# Mutational analysis of a nanobody designed against UPF0250 protein CMQ20_11345

Target, UPF0250 protein CMQ20_11345 from Gammaproteobacteria: MLFKAVRWRPPRNLALCGWRSDVKEPKIQFPCDYPIKVIGESRPDFRDEVISIVRRFDPTIALDKLKEKPSSKGKYSSITVMLWATGEPQVMELFEELKKCTGVRLVL

Starting nanobody: QVQLVESGGGVVQPGRSLRLSCAASGSTSRVFLMGWYRQAPGKQRELVASIAFPIGEKNYADSVKGRFTISRDNSKNTMYLQMNSLKPEDTAVYYCYAEQWRAGSDNSFYENDYWGQGTQVTVSS

A model of the two together, with the target as the first chain:
């Protein structure tokens, strides 16, 4: 008897980037989970396009690291992605690629 | 919990400037977004400007681009909104806003929103 061969993947715990207000020049300790918010025009393939772009910069990205919610009476969607960030250059390049995506209004 | 306290509002003539301040205190780790919203009487609250931590990406509403500047002073844990060339349509209560993220026990994540009490800005001749 074959149990379902579900590819078991343990959940990756979030290790959110920190910012401490009690240090004069706070530094990000990479690697960490970095929240990126993408706001764009609502459409059926919006989430898939965003995750496709993010995957080029974070191959470990999965759907449990992404949340989508409607904004502005359904005209816009907001996607938050927990990027596994390895450095500022990676994050900045991803910002630029997301801004090029059709229908994207803001990347935060 | 994050507490936000705004200051710097007032009454000014058109064409003048104001600088709003928002001091953040409490458990401010993992605050990844701060910003300013405004609400005029009878209107919906609208985003004015935002700044994302840690990289400092800034965004502005079209109506304020070129006139307003958002900034952050890390040493004071304080965000500012410099408002130049003020117009009567900028009259509103201005609210400081912050988003904080934390991990859940099931590897999910939560976002918490925090708002200040608001500061009145009135631009009139």
């Amino acid at each position: 008897m074959l149990f379902k061969a579900v590819r078991w993947r343990p959940p990756r715990n979030l290790a959110l980037c920190g910012w401490r207000s009690d240090v004069k020049e706070p530094k990000i300790q990479f690697p960490c989970d970095y929240p990126i918010k993408v706001i764009g025009e609502s459409r059926p393939d919006f989430r898939d396009e965003v995750i496709s772009i993010v995957r080029r910069f974070d191959p470990t990205i999965a759907l449990d690291k992404l949340k989508e919610k409607p904004s502005s009476k359904g005209k816009y969607s907001s996607i938050t992605v927990m990027l596994w960030a390895t450095g500022e250059p990676q994050v900045m390049e991803l910002f630029e690629e997301l801004k090029k995506c059709t229908g994207v209004r803001l990347v935060l | 919990q994050v507490q936000l306290v705004e200051s710097g509002g007032g009454v000014v003539q058109p064409g003048r400037s104001l600088r709003l301040s928002c001091a953040a205190s409490g458990s401010t780790s993992r605050v990844f977004l701060m910003g300013w919203y405004r609400q005029a009487p009878g209107k919906q609250r609208e985003l004015v400007a935002s700044i994302a931590f840690p990289i400092g990406e800034k965004n502005y509403a079209d109506s304020v681009k070129g006139r307003f500047t958002i900034s952050r002073d890390n040493s004071k844990n304080t965000m500012y909104l410099q408002m130049n060339s003020l117009k009567p349509e900028d009259t509103a209560v201005y609210y400081c806003y912050a988003e904080q993220w934390r991990a859940g026990s099931d590897n999910s994540f939560y976002e918490n929103d925090y708002w200040g009490q608001g500061t009145q800005v009135t631009v009139s001749s």

In the starting complex, the binder's CDR3 lay against target L14 and the strand residues P35, K67, T80 and M82, and formed salt bridges with target K37. CDR2 reached target I28, Y34 and the helical residues V91, F95 and K99, while CDR1 touched target L16, P35 and L108. Residues are numbered sequentially along each chain, not by an antibody scheme.

All structures and changes in binding were computed, not determined experimentally. Each design was compared with the baseline, the best sequence up to that point.

## 1. W101I/N107R

Introduced into CDR3, W101I/N107R was a predicted improvement for binding and became the baseline. I101 kept the tryptophan's contacts with target P35 and M82 and exchanged T80 for L16. R107 gave up hydrogen bonds to target R12, L14 and K65 for a salt bridge with D64. Either nonpolar fit or charge pairing could explain the gain.

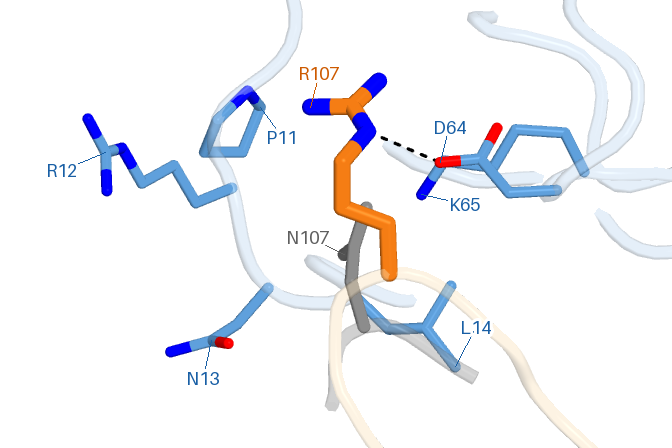
N107R near target R12, D64 and K65, with the old side chain gray, the new one orange and target residues blue. In every panel, a dashed line is a polar contact in that particular model; the text counts only contacts that most of the models share.

## 2. F53D/E57D

What F53D/E57D did was sharply reduce predicted binding. In CDR2, F53 had only grazed target Y34, whereas E57 had contacted target F95 and paired with K99. A shorter aspartate might not reach that lysine, but the complex could not be modelled reliably.

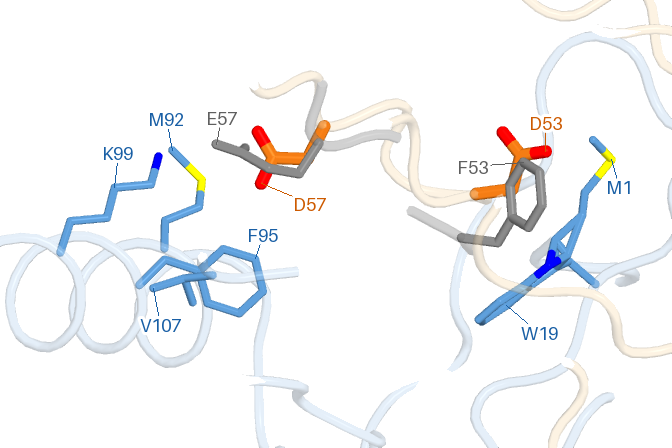
F53D and E57D with target W19, F95 and K99.

## 3. R30L/P54D

The R30L/P54D variant fell far below the baseline in predicted binding and had no dependable placement. R30 in CDR1 had rested on target L16, and P54 in CDR2 on target C17, I28 and Y34. That largely nonpolar patch probably disfavored a carboxylate.

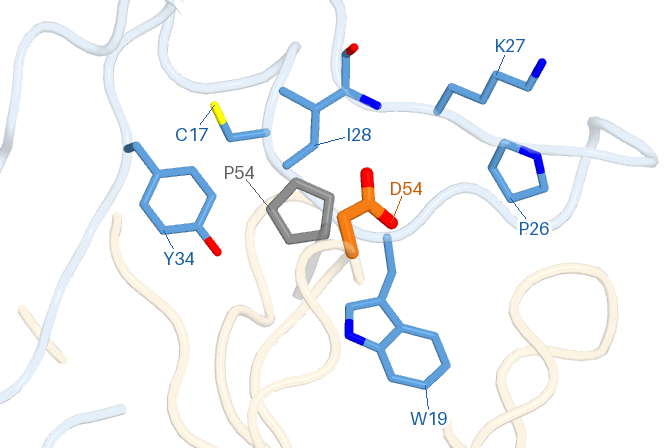
P54D with target C17, I28 and Y34.

## 4. P54L/I101V

For mutant P54L/I101V, computed binding was roughly preserved, and the baseline stood. L54 added target G18 to the proline's contacts, and V101 retained target L16, P35 and M82, suggesting that both sites accepted other aliphatic residues. Elsewhere, binder I55 lost target I28, and binder R107 approached the like-charged target K65.

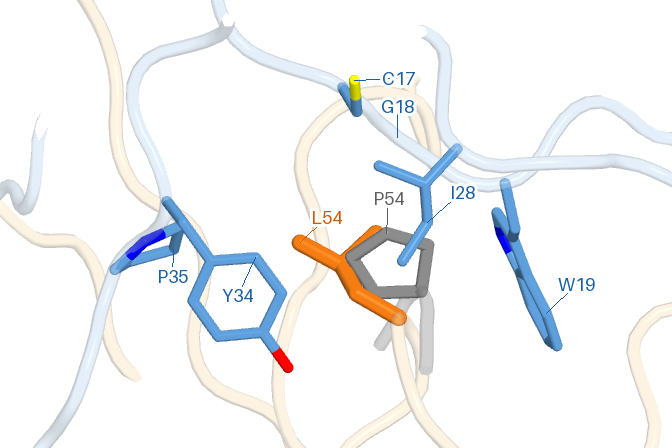
P54L with target C17, G18, I28 and Y34.

## 5. F32T/F109Y

F32T/F109Y gave a predicted affinity that was severely compromised, with no credible bound structure. F32 in CDR1 had covered target P35, and F109 in CDR3 had lain against target L14, K65 to K67, T80 and M82. Both mutations added hydroxyl groups at packing positions, and their effects could not be separated.

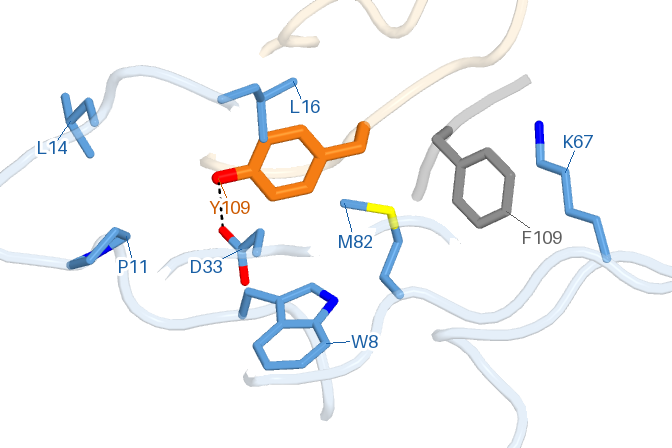
F109Y with target L14, K67 and M82.

## 6. F53R/F109W

In the F53R/F109W variant, the binder's modelled hold was stronger, and both mutations were carried forward. Position 53 stayed peripheral, brushing target P26 instead of Y34. W109 kept the phenylalanine's contacts, including the backbone hydrogen bond to target K67, and its larger ring may have filled the site better. Binder A103, D106 and R107 gained contacts with target L16, N13 and P11, respectively, while binder R30 left L16.

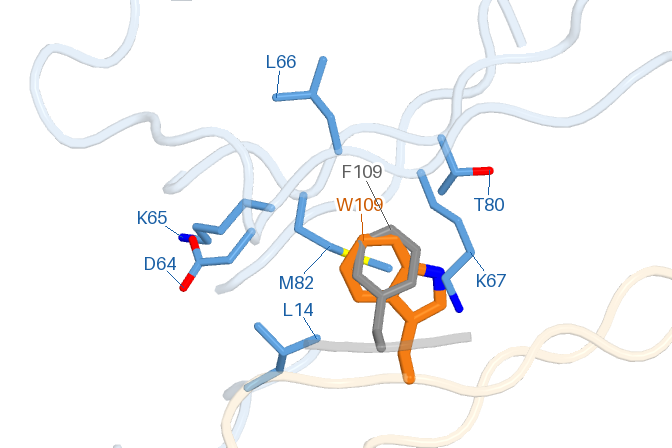
F109W with target L14, K67, T80 and M82.

## 7. L33E/S50R

Introduced into this binder, L33E/S50R was a large setback for predicted binding. In CDR1, E33 lost most of the leucine's contact with target L108, while R50 in CDR2 pressed against that residue. Surrounding a nonpolar side chain with charges was probably costly. The salt bridge from binder E111 to target K37 also disappeared.

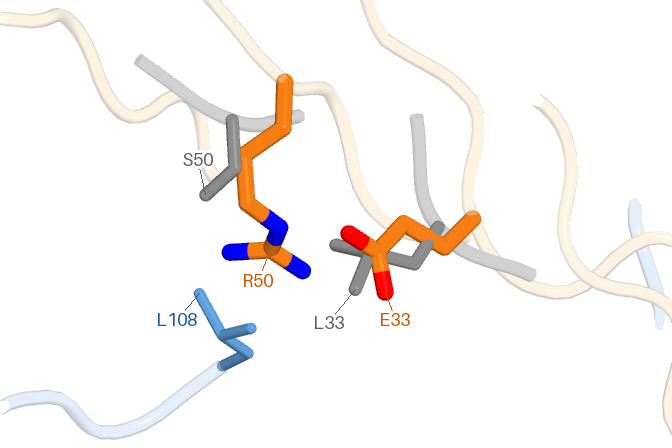
L33E and S50R with target L108.

## 8. L33G/W109F

The effect of L33G/W109F was to weaken computed binding greatly, leaving no reliable model of the complex. Phenylalanine had served at position 109 in earlier baselines, so the likelier cause was G33, which removed the side chain that had met target L108.

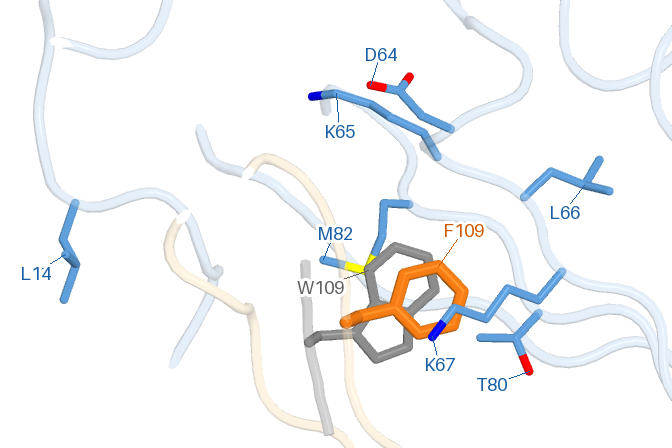
W109F with target L14, K67 and M82.

## 9. S29E/A52N

The S29E/A52N variant paralleled the baseline in predicted binding and was not retained. E29 in CDR1 just reached target W19, and N52 in CDR2 turned a marginal contact with target Y34 into a hydrogen bond. Lost packing against target P11, L16 and I28 by other binder residues may have offset this.

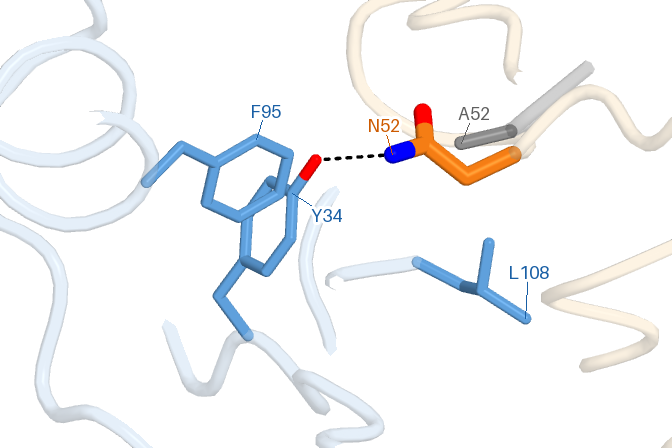
A52N with target Y34, F95 and L108.

## 10. R30G/A103L

With mutant R30G/A103L, expected binding was about the same, and the baseline was kept. Binder position 30 had no persistent contact before or after. In CDR3, L103 added target L14 to the alanine's contact with L16, but binder W109 lost target T80.

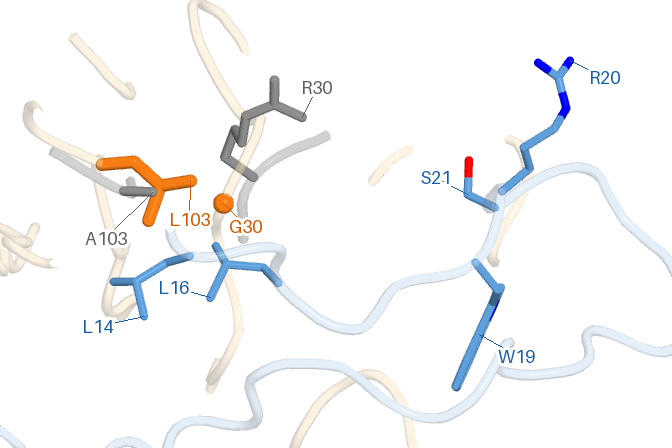
R30G and A103L with target L14, L16 and W19.

## 11. S29E/R102W

S29E/R102W gave a lower predicted affinity. Binder position 29 made no lasting contact, and position 102 in CDR3 only skimmed target L16 as either residue, so these contacts did not explain the loss. The tolerance of S29E in design 9 pointed tentatively to R102W.

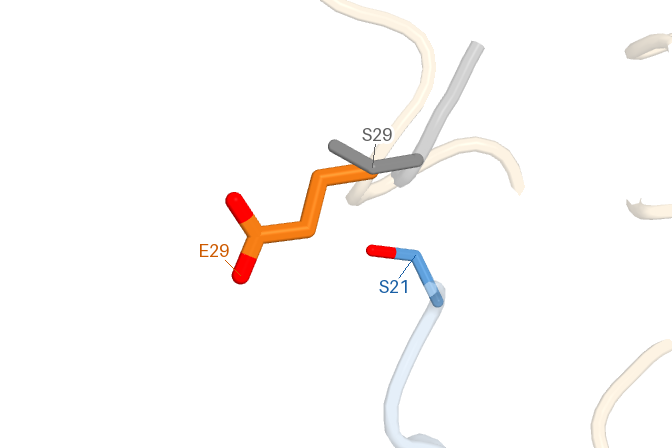
S29E with target S21.

## 12. I55V/I101D

In the I55V/I101D variant, the computed hold on the target was much weaker, and the binder's position was uncertain. I55 in CDR2 had contacted target I28, Y34, E88 and V91. Valine trimmed that side chain, but the greater penalty was probably D101, a charge where isoleucine had met nonpolar target L16, P35 and M82.

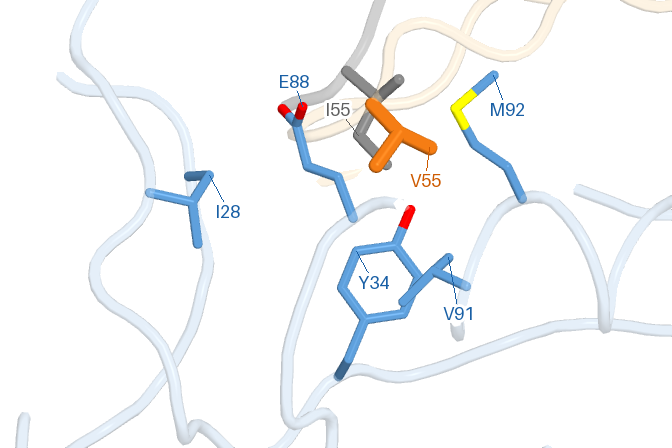
I55V with target I28, Y34 and V91.

## 13. S50D/S108G

Introduced together, S50D/S108G was a major setback for modelled binding. G108 in CDR3, like the serine, hardly met target L14. D50 lay against target L108, and binder L47 and I101 lost hydrophobic contacts. Together with design 7, this suggested that neither charge suited position 50.

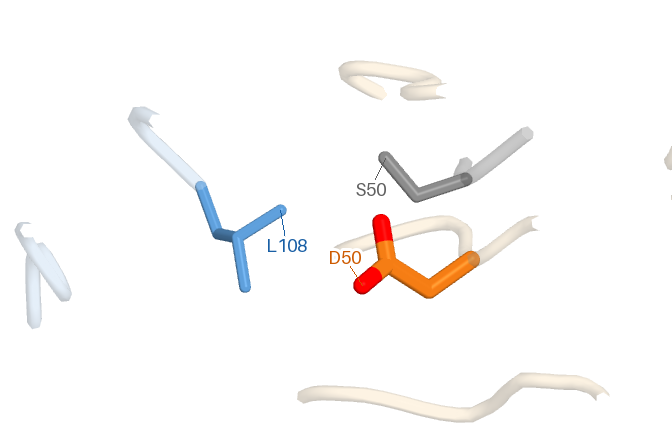
S50D with target L108.

## 14. I101N/D106N

What I101N/D106N did was cut predicted binding steeply. In CDR3, N106 preserved the backbone hydrogen bond to target N13, whereas N101 lost target L16 and M82 and kept only P35. Even an uncharged polar group appeared to fit this patch poorly.

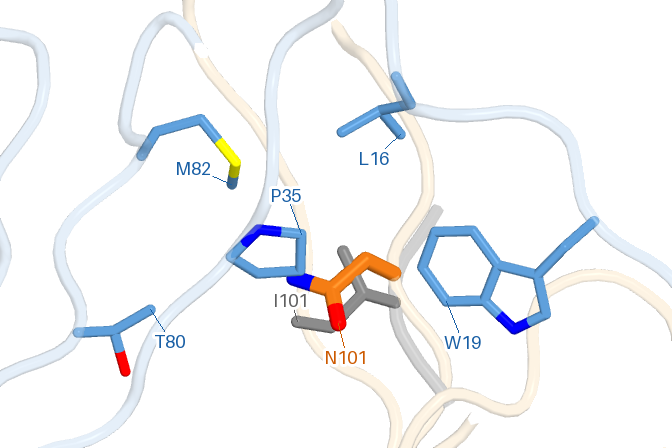
I101N with target L16, P35 and M82.

## 15. R53L/R102N

The R53L/R102N variant underperformed the baseline in computed binding. L53 grazed target Y34 instead of P26, and N102 lost a faint contact with target L16. These marginal changes offered little explanation, although binder R107 also lost packing against target P11 and K65.

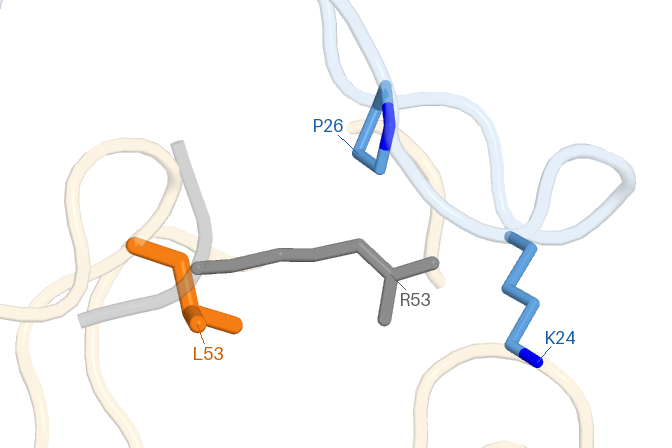
R53L with target K24 and P26.

## 16. P54L/E57Y

For mutant P54L/E57Y, predicted binding was enhanced, and the design became the baseline. Where P54 had contacted only target I28, L54 also reached C17, G18, W19 and Y34. Y57 kept the glutamate's packing with target M92 and F95 and added hydrogen bonds to E96 and K99. Tyrosine plausibly suited this helix by offering a ring to its nonpolar residues and a hydroxyl to its charged ones. P54L had brought no gain in design 4, hinting at a role for Y57, but neither mutation was tested alone.

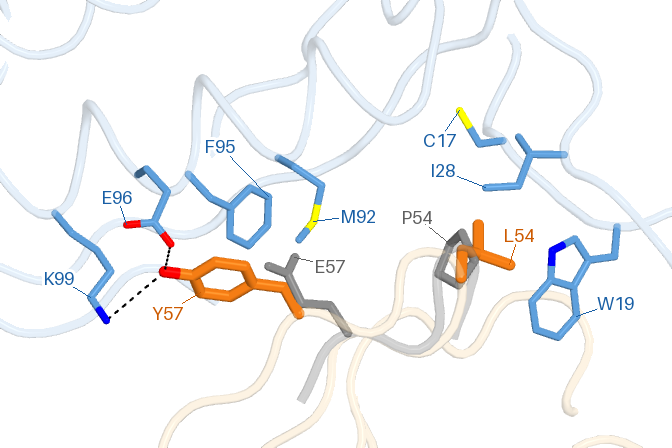
P54L and E57Y with target W19, I28, F95, E96 and K99.

## Final design and target preferences

Design 16 was the best overall, with far better predicted binding than the starting nanobody. It carried F53R/P54L/E57Y/W101I/N107R/F109W.

Final sequence: QVQLVESGGGVVQPGRSLRLSCAASGSTSRVFLMGWYRQAPGKQRELVASIARLIGYKNYADSVKGRFTISRDNSKNTMYLQMNSLKPEDTAVYYCYAEQIRAGSDRSWYENDYWGQGTQVTVSS

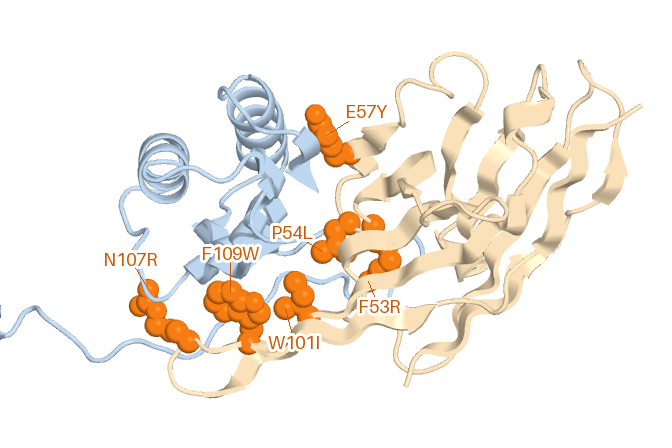
The final complex, with the target pale blue, the binder pale orange and side chains that differ from the start as orange spheres.

Because mutations came in pairs, preferences at single positions remained inferences. In CDR3, the predictions favored an aliphatic residue at 101 against target L16, P35 and M82, and a large aromatic, tryptophan, at 109 between target L14 and the strands. Complementary charges accompanied this packing, with binder R107 facing target D64 and binder E99 and E111 facing target K37.

In CDR2, the predictions favored nonpolar residues at 54 and 55 around target Y34, and tyrosine at 57 along the helix. In CDR1, they favored retaining hydrophobic F32 and L33 against target P35 and L108. They argued against charge at binder positions 33, 50 and 54, removal of the side chain at 33, and polar residues at 101.